# Mutating a nanobody against a bacterial inorganic pyrophosphatase

The target is a bacterial inorganic pyrophosphatase, or possibly one domain of it. The binding site spans strands and neighboring loops, where aromatic and aliphatic side chains lie among acidic ones.

Target sequence: MSQFSIYCKDKLVGHSKLESSDPPMGVAFGDFIPNNTYEDVKPEIVVSYGHQEHLELKVFTESGKQIPCIAVAIQDNTAELPEWLIVEVLGIPYPEYEEIFPQHVEAYKNKFKK

Starting nanobody sequence: QVQLQESGGGLVQAGGSLRLSCAASGSISSMNVMGWYRQAPGKQREFVAISFFERTSYAGSVKGRFTISRDNAKNTVYLQMNSLEPEDTAVYYCNVQGYAGNYWGQGTQVTVSA

A model of the two together, with the target as the first chain:
């Protein structure tokens, strides 16, 4: 099962499996598993959802390829909801989406074969 | 730009129900984070409910009594409030967030009498 690396600028801040998707929209998202470095950026992440472009969030595959996308964002509501920590990757173009997430594309297609 | 307008507030006796609506002027999608917050006189604004994609969560004080829902085709988010208590008296605010915006409504008053 793939693990994707999440960077804030040049610093690794955690990982995600990006286990959830909206393939027609070019979206992958999932639980964000932070590392210790995340604590340095967490205060800014918490207050900036909706305007996180200055954080330069990036996502890399296990092989080290940066995922092309319009935006990466982190929802951190853990102060009130301990398990609400989500990373989202938006606007991933085709064909790259299907190359990176063939399982999401296949699962989406199978929803219409029931 | 998204403008939000809450409605459905009012005076209700304890044990009663109200349904709040929040109409958005722009398109909303499953990738928008929808929330309800409330502020009682003299208190800080507090979290009530949040929805993102298929995930929902609630403040402990309202869990089991309140339900957030959304109708993306109507650009509307709802809060169904059952078994209301006097402590639920507050101005209720709708919030819509996305990766590129954070919008608040002007609020609707809910008053629960004993």
């Amino acid at each position: 099962m793939s693990q994707f690396s999440i960077y804030c600028k040049d610093k690794l801040v955690g990982h995600s499996k990006l286990e959830s998707s909206d393939p027609p929209m070019g979206v992958a998202f999932g639980d964000f598993i932070p590392n210790n470095t995340y604590e340095d950026v967490k205060p800014e992440i918490v207050v900036s959802y909706g305007h996180q472009e200055h954080l330069e969030l990036k996502v890399f595959t296990e092989s080290g390829k940066q995922i092309p996308c319009i935006a990466v964002a982190i929802q951190d509501n853990t102060a009130e909801l301990p398990e609400w920590l989500i990373v989202e990757v938006l606007g991933i173009p085709y064909p790259e989406y299907e190359e990176i997430f063939p399982q999401h594309v296949e699962a989406y297609k199978n929803k219409f074969k029931k | 730009q998204v403008q939000l307008q809450e409605s459905g507030g009012g005076l209700v006796q304890a044990g009663g129900s109200l349904r709040l609506s929040c109409a958005a002027s722009g398109s909303i999608s499953s990738m928008n984070v929808m929330g309800w917050y409330r502020q009682a006189p003299g208190k800080q604004r507090e979290f009530v409910a949040i929805s993102f994609f298929e995930r929902t969560s609630y403040a402990g004080s309202v869990k089991g009594r309140f339900t957030i829902s959304r109708d993306n085709a109507k650009n509307t988010v709802y809060l169904q409030m059952n078994s209301l208590e006097p402590e639920d008296t507050a101005v209720y605010y709708c919030n819509v967030q996305g990766y590129a915006g954070n919008y608040w409504g002007q609020g609707t008053q809910v008053t629960v009498s004993a």

Numbering runs sequentially along each chain and follows no antibody scheme. Of the binder's three binding loops, CDR2 faces the target's Phe29, Trp84 and Ile86, CDR3 reaches its Tyr49, Gly50 and Leu90, and CDR1 meets residues from both patches. None of these binders has been made or tested; all structures and binding effects are computed.

## Thr56Ile and Gly98Asn

With Thr56Ile and Gly98Asn, is binding to the target tightened or loosened?

Tightened, the prediction says, and both mutations are kept. Before and after, CDR2 position 56 only grazes target Trp84, and CDR3 position 98 only grazes target Tyr49 and Gly50. Binder Met31 trades target Val27 for Leu90. The contacts offer no clear explanation, and neither mutation can be credited alone.

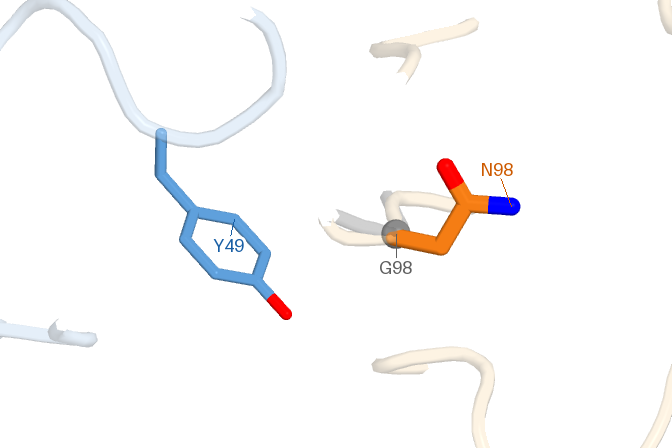
Gly98Asn near target Tyr49, with the old residue in gray, the new in orange and the target's in blue. Each close-up shows one of several predicted models, with close polar atoms joined by dashes; only those that persist from model to model count as bonds in the text.

## Ser51Gly

Does the Ser51Gly mutant weaken or strengthen the association with the target?

It is predicted to do neither, so Ser51 stays. Either residue at this CDR2 position merely brushes target Trp84, suggesting that the serine hydroxyl contributes little.

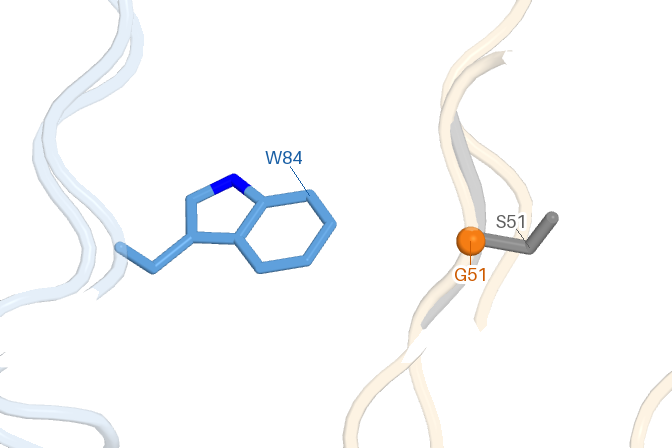
Ser51Gly beside target Trp84.

## Gly101Ser

Does Gly101Ser improve recognition of the target?

Yes, predicted recognition improves, and Ser101 is carried forward. This CDR3 position keeps its backbone hydrogen bond to the backbone of target Gly50. No new contact explains the gain, though serine, being less flexible than glycine, may steady the loop in its bonding shape.

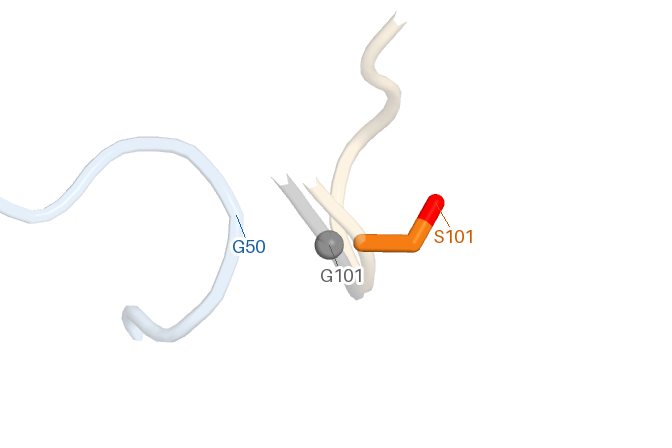
Gly101Ser beside target Gly50.

## Asn98Met

Say Asn98Met goes into the binder. Gain, loss, or no real change in binding?

A large predicted loss, so Asn98 stays. Methionine keeps a faint contact with target Gly50 but loses the one with Tyr49, while binder Arg55 gains contact with target Phe29 and a hydrogen bond to Ser20. These changes hardly account for so large an effect; perhaps the long, nonpolar side chain disturbs the shape of CDR3.

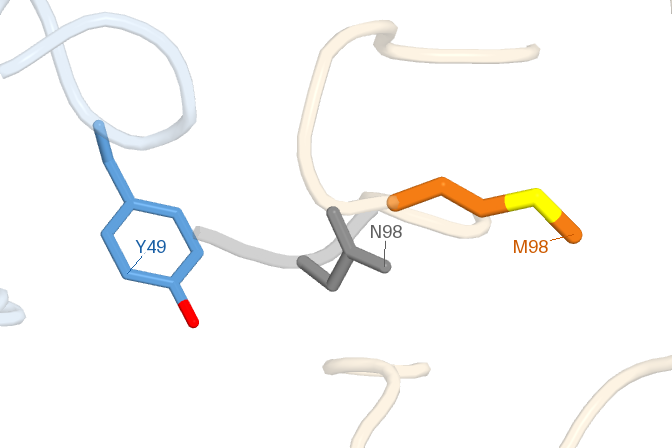
Asn98Met near target Tyr49.

## Phe52Thr

How does the Phe52Thr mutant stack up against the best design so far?

Far behind in predicted binding, and it is dropped. In CDR2, Phe52 nestles among target Phe29, Gln75, Trp84, Ile86 and Glu88. The mutant cannot be placed reliably on the target, so its contacts are unknown, but small, polar threonine probably cannot fill the ring's space.

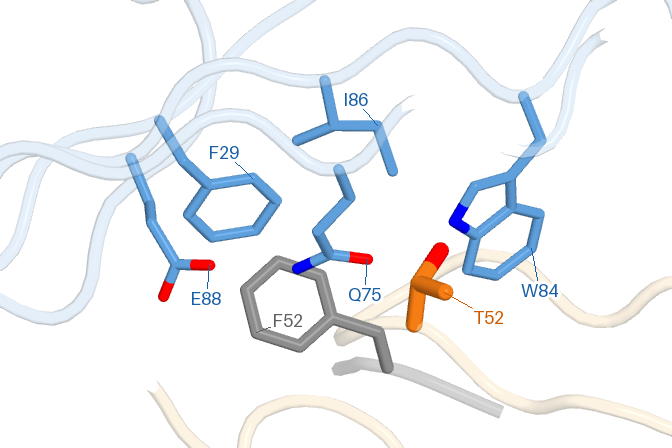
Phe52Thr laid onto the earlier design's pose, with target Phe29, Gln75, Trp84, Ile86 and Glu88.

## Phe53Leu

Does Phe53Leu tighten or loosen the binder's hold?

It loosens the modelled hold greatly, so Phe53 stays. This CDR2 ring lies against target Asp22, Met25, Val27 and Phe29, whereas leucine reaches only Phe29. Binder Met31 also loses target Met25, binder Phe52 loses target Glu88, and binder Arg55 loses its salt bridge to target Glu19. The broad ring seems to support its neighbors' contacts as well as its own.

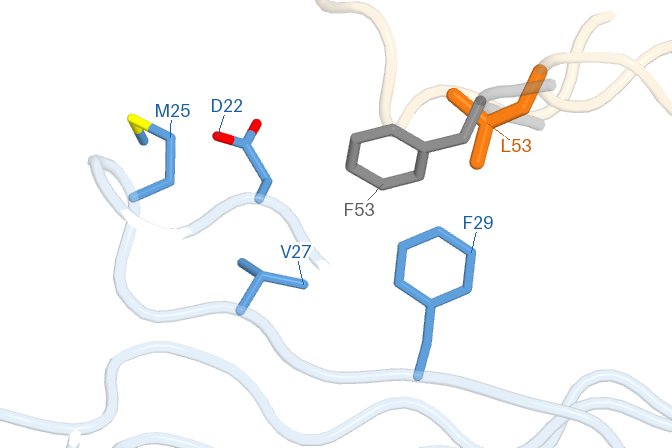
Phe53Leu with target Asp22, Met25, Val27 and Phe29.

## Ser57Gly

Is the association weaker or stronger in the Ser57Gly mutant?

Stronger, as computed, and Gly57 is kept. Serine in this CDR2 position rests against target Leu81 and Trp84, which glycine scarcely reaches. Meanwhile the binder's framework Phe47 picks up contact with target Glu80. Removing the side chain may let this target loop settle more comfortably against the binder.

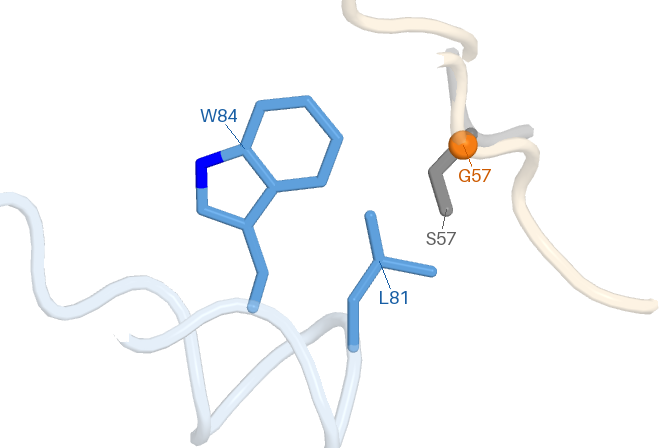
Ser57Gly with target Leu81 and Trp84.

## Glu54Arg

Is the target better recognized with Glu54Arg?

No, predicted recognition is about the same, and Glu54 stays. Neither residue at this CDR2 position makes lasting contact with the target, which may be why reversing the charge matters so little. Binder Met31 swaps target Met25 for Phe29, and binder Phe53 loses target Asp22.

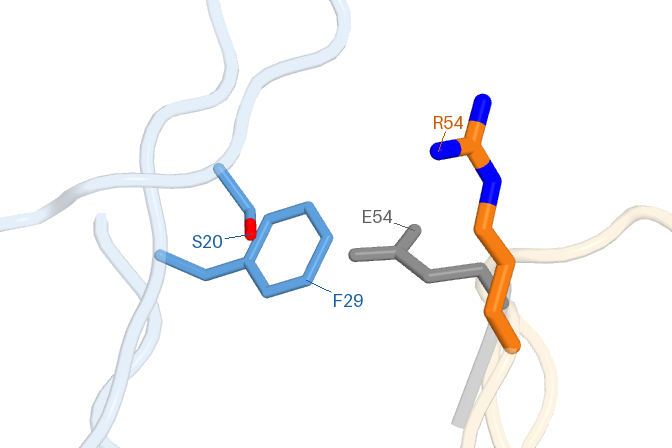
Glu54Arg with target Ser20 and Phe29.

## Glu54Ile

Suppose the binder carries Glu54Ile. Does binding gain, lose or hold steady?

It is expected to hold steady, and the mutation is not kept. Isoleucine finds no stable partner either, and binder Met31 and Phe53 change contacts just as they do with arginine. Acidic, basic and nonpolar side chains all appear acceptable here.

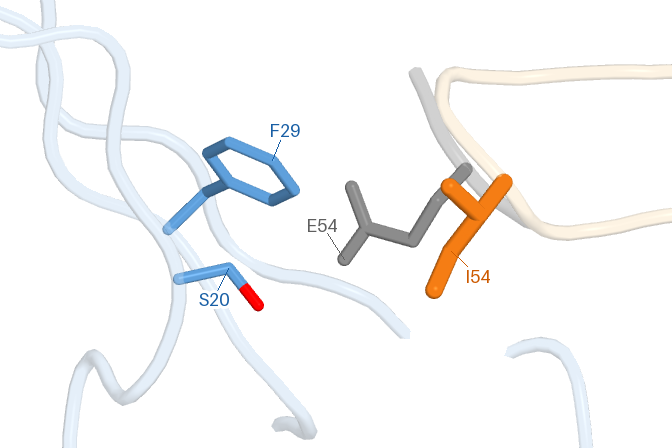
Glu54Ile with target Ser20 and Phe29.

## Ile56Met

Where does the Ile56Met mutant stand against the best design so far?

Roughly level in predicted binding, so Ile56 remains. Branched isoleucine and flexible methionine both just skim target Trp84, so their difference in shape probably has little to act on.

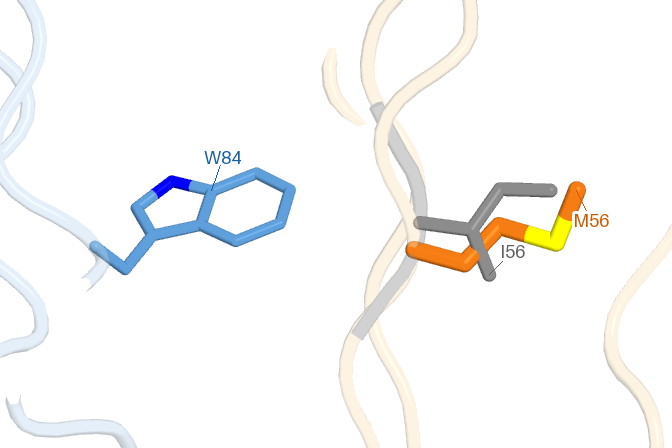
Ile56Met beside target Trp84.

## Met31Tyr and Tyr99Arg

With Met31Tyr and Tyr99Arg together, is binding tighter or looser?

Looser, by prediction, and neither is kept. In CDR1, position 31 leaves target Met25 and Val27 for Leu90. In CDR3, Arg99 still lies against target Ala71 and Leu90, but its backbone hydrogen bonds go to target Gly50 and His51 instead of Tyr49. Binder Ser101 loses its bond to target Gly50, and binder Arg55 loses target Ile86. The rearranged backbone pairing may be costly, but the two mutations' effects cannot be separated.

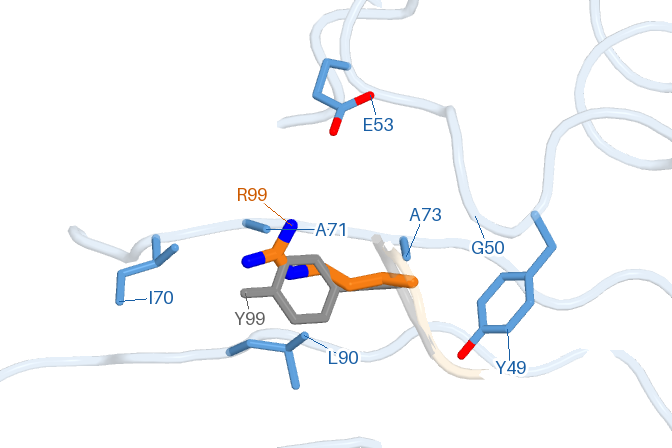
Tyr99Arg with target residues including Tyr49, Gly50, Ala71 and Leu90.

## Ser51Arg

Does Ser51Arg weaken or strengthen the association?

Neither, in the model, and Ser51 stays. Arginine, like serine and glycine, makes only glancing contact with target Trp84. Such indifference to size and charge suggests that this side chain lies largely outside the interface.

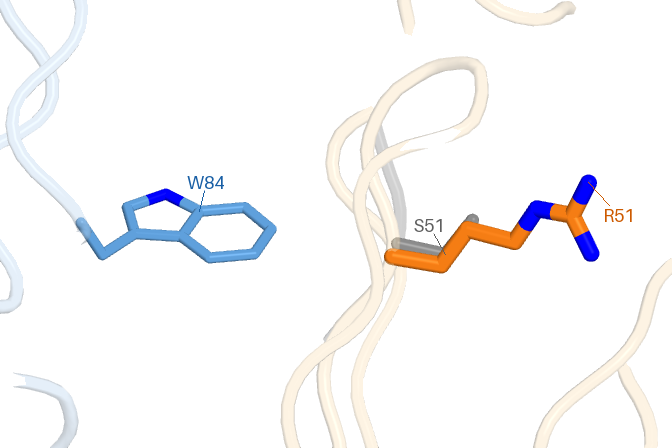
Ser51Arg beside target Trp84.

## Arg55Gly

Does Arg55Gly confer better recognition of the target?

No, predicted recognition worsens sharply, and Arg55 stays. This CDR2 arginine forms salt bridges with target Glu19 and Asp31 while leaning on Trp84 and Ile86. Glycine keeps none of this, and the binder shifts on the target. Its Met31 and Val33 change partners, and its Phe52 loses target Phe29. Arginine's charged tip and long stem probably anchor the binder where acidic and nonpolar surfaces meet.

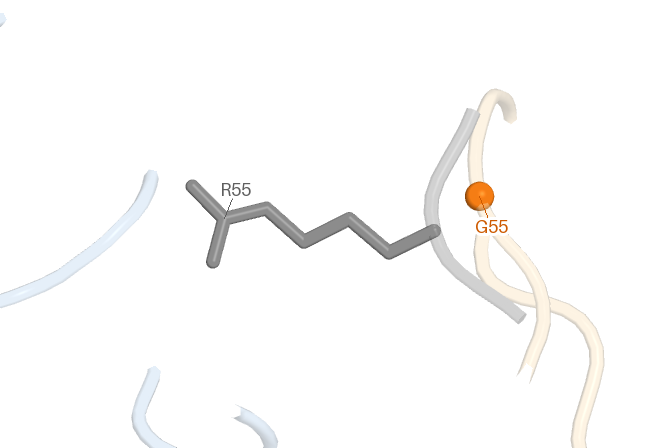
Arg55Gly, with the old binder laid onto the new pose and no target residue near enough to draw.

## Ile50Leu

Say Ile50Leu is introduced. Gain, loss, or little difference?

Little difference in computed binding, so Ile50 stays. Isoleucine at this CDR2 position touches target Trp84, and leucine adds Asn77 and Leu81. Touching more of the target does not necessarily improve a design.

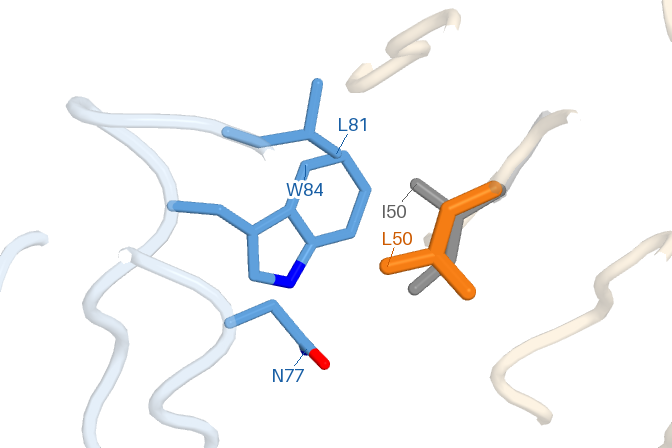
Ile50Leu with target Asn77, Leu81 and Trp84.

## Tyr99Met

How does the Tyr99Met mutant compare with the best design so far?

It falls behind in predicted binding and is dropped. Methionine retains target Ala71 and Leu90 and adds Ala73 and Glu88. However, the backbone hydrogen bond to target Tyr49 disappears, as does the one between binder Ser101 and target Gly50. Tyrosine may position CDR3 for these bonds, which extra side-chain contact apparently cannot replace.

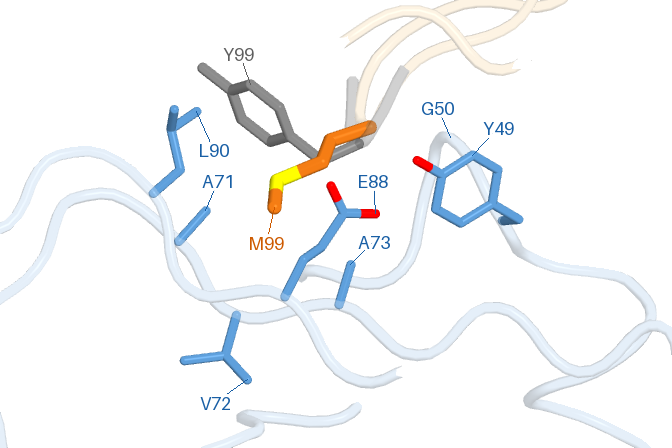
Tyr99Met with target residues including Tyr49, Gly50, Ala71, Ala73, Glu88 and Leu90.

## Ile50Tyr

With Ile50Tyr, is binding tightened or loosened?

Seemingly neither, going by the prediction, and Ile50 stays. Tyrosine touches target Leu81 as well as Trp84. Binder Val33 and Phe47 gain contact with that tryptophan, while binder Phe52 and Arg55 lose it. The arginine also leaves target Ile86, and binder Glu54 reaches target Phe29. These gains and losses may cancel.

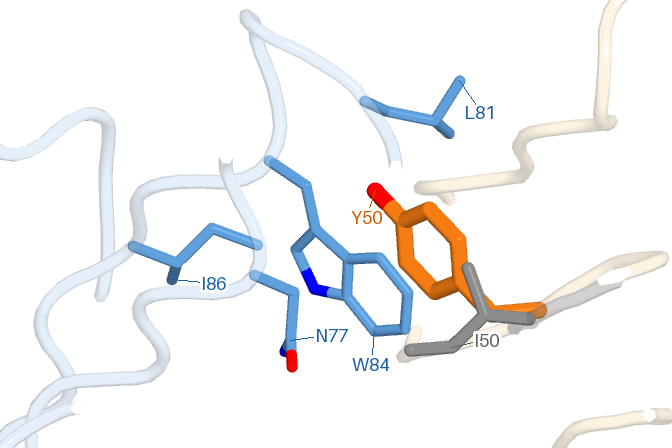
Ile50Tyr with target Asn77, Leu81, Trp84 and Ile86.

## Phe52Leu

Does the Phe52Leu mutant associate more weakly or more strongly?

More weakly, as modelled, so Phe52 stays. Leucine holds on to target Trp84 and Ile86 but gives up Phe29, Gln75 and Glu88. Taken with the larger setback from threonine, this suggests that a nonpolar side chain does part of the job, while spanning the patch takes the ring.

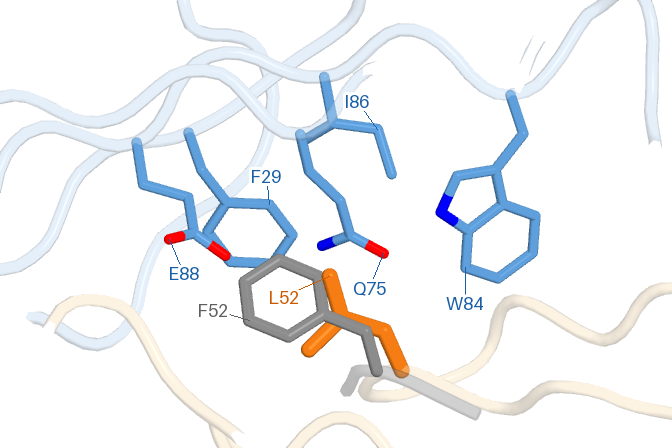
Phe52Leu with target Phe29, Gln75, Trp84, Ile86 and Glu88.

## Tyr99Trp and Ser101Pro

Do Tyr99Trp and Ser101Pro improve recognition?

No, predicted recognition worsens, and both are dropped. Neither new residue stays in contact with the target, so the hydrogen bonds to its Tyr49 and Gly50 vanish, along with the contacts at Ala71 and Leu90. Binder Arg55 also loses target Ile86, and new contacts from binder Val33, Gln97 and Asn98 do not compensate. Proline lacks a backbone amide hydrogen and tryptophan is bulkier than tyrosine, so either could upset CDR3.

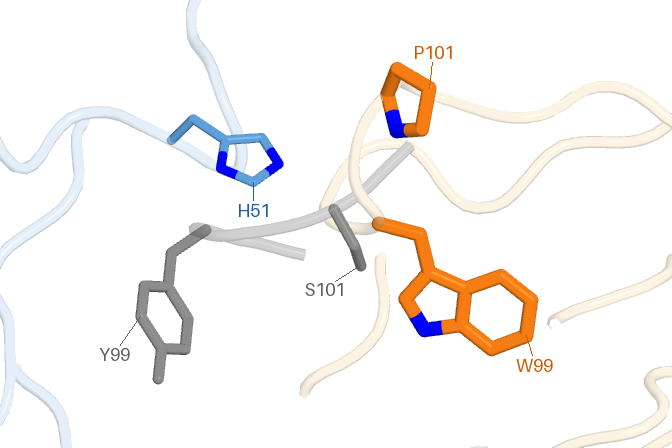
Tyr99Trp and Ser101Pro near target His51, with the old binder laid onto the new pose.

## Ile50Gly and Phe53Leu

Suppose Ile50Gly and Phe53Leu go in together. Gain, loss, or no real change?

A large loss in predicted binding, and neither is kept. Gly50 hardly reaches target Trp84, and Leu53 retains target Phe29 but loses Asp22. As with Phe53Leu alone, the binder loses contacts at target Met25 and Glu88 and the salt bridge to Glu19. That mutation could explain the result by itself, leaving the effect of Ile50Gly uncertain.

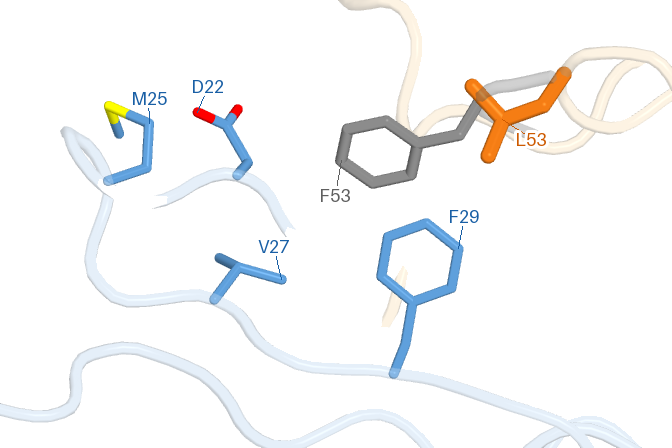
Phe53Leu in the double mutant, with target Asp22, Met25, Val27 and Phe29.

## Thr56Ile, Ser57Gly, Gly98Asn and Gly101Ser together

The best design overall carries these four mutations. Its predicted binding is far better than the starting nanobody's, and its interface is modelled with confidence.

Final sequence: QVQLQESGGGLVQAGGSLRLSCAASGSISSMNVMGWYRQAPGKQREFVAISFFERIGYAGSVKGRFTISRDNAKNTVYLQMNSLEPEDTAVYYCNVQNYASNYWGQGTQVTVSA

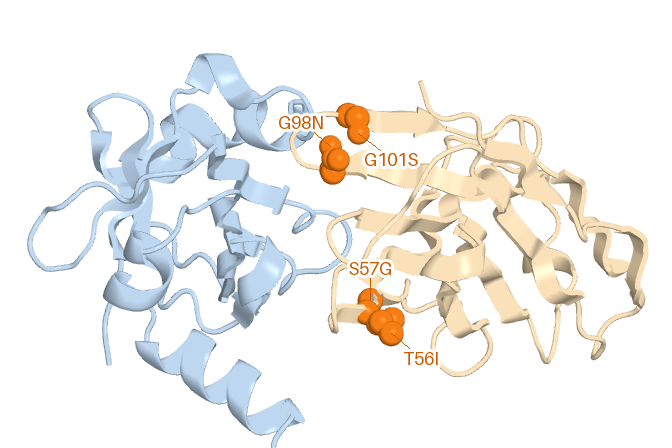
The whole final complex, with the target pale blue, the binder pale orange and the side chains that differ from the start as orange spheres.

## What does this target want from a binder?

The predictions favor a CDR2 with aromatic rings at 52 and 53 and arginine at 55. Phe52 spans target Phe29, Trp84 and Ile86, Phe53 covers target Asp22 and Phe29, and Arg55 pairs with target Glu19 and Asp31. In CDR3 they favor Tyr99 against target Ala71 and Leu90, together with Ser101, preserving the backbone hydrogen bonds to target Tyr49 and Gly50.

Around that core, they prefer glycine to serine at binder position 57 and asparagine to methionine at 98. Position 50 accepts isoleucine, leucine or tyrosine, and the single mutations at 51, 54 and 56 make little difference. The changes to avoid, by these predictions, are shrinking either CDR2 phenylalanine, removing Arg55, placing methionine at 98, and disturbing CDR3's backbone pairing, even in exchange for more side-chain contact.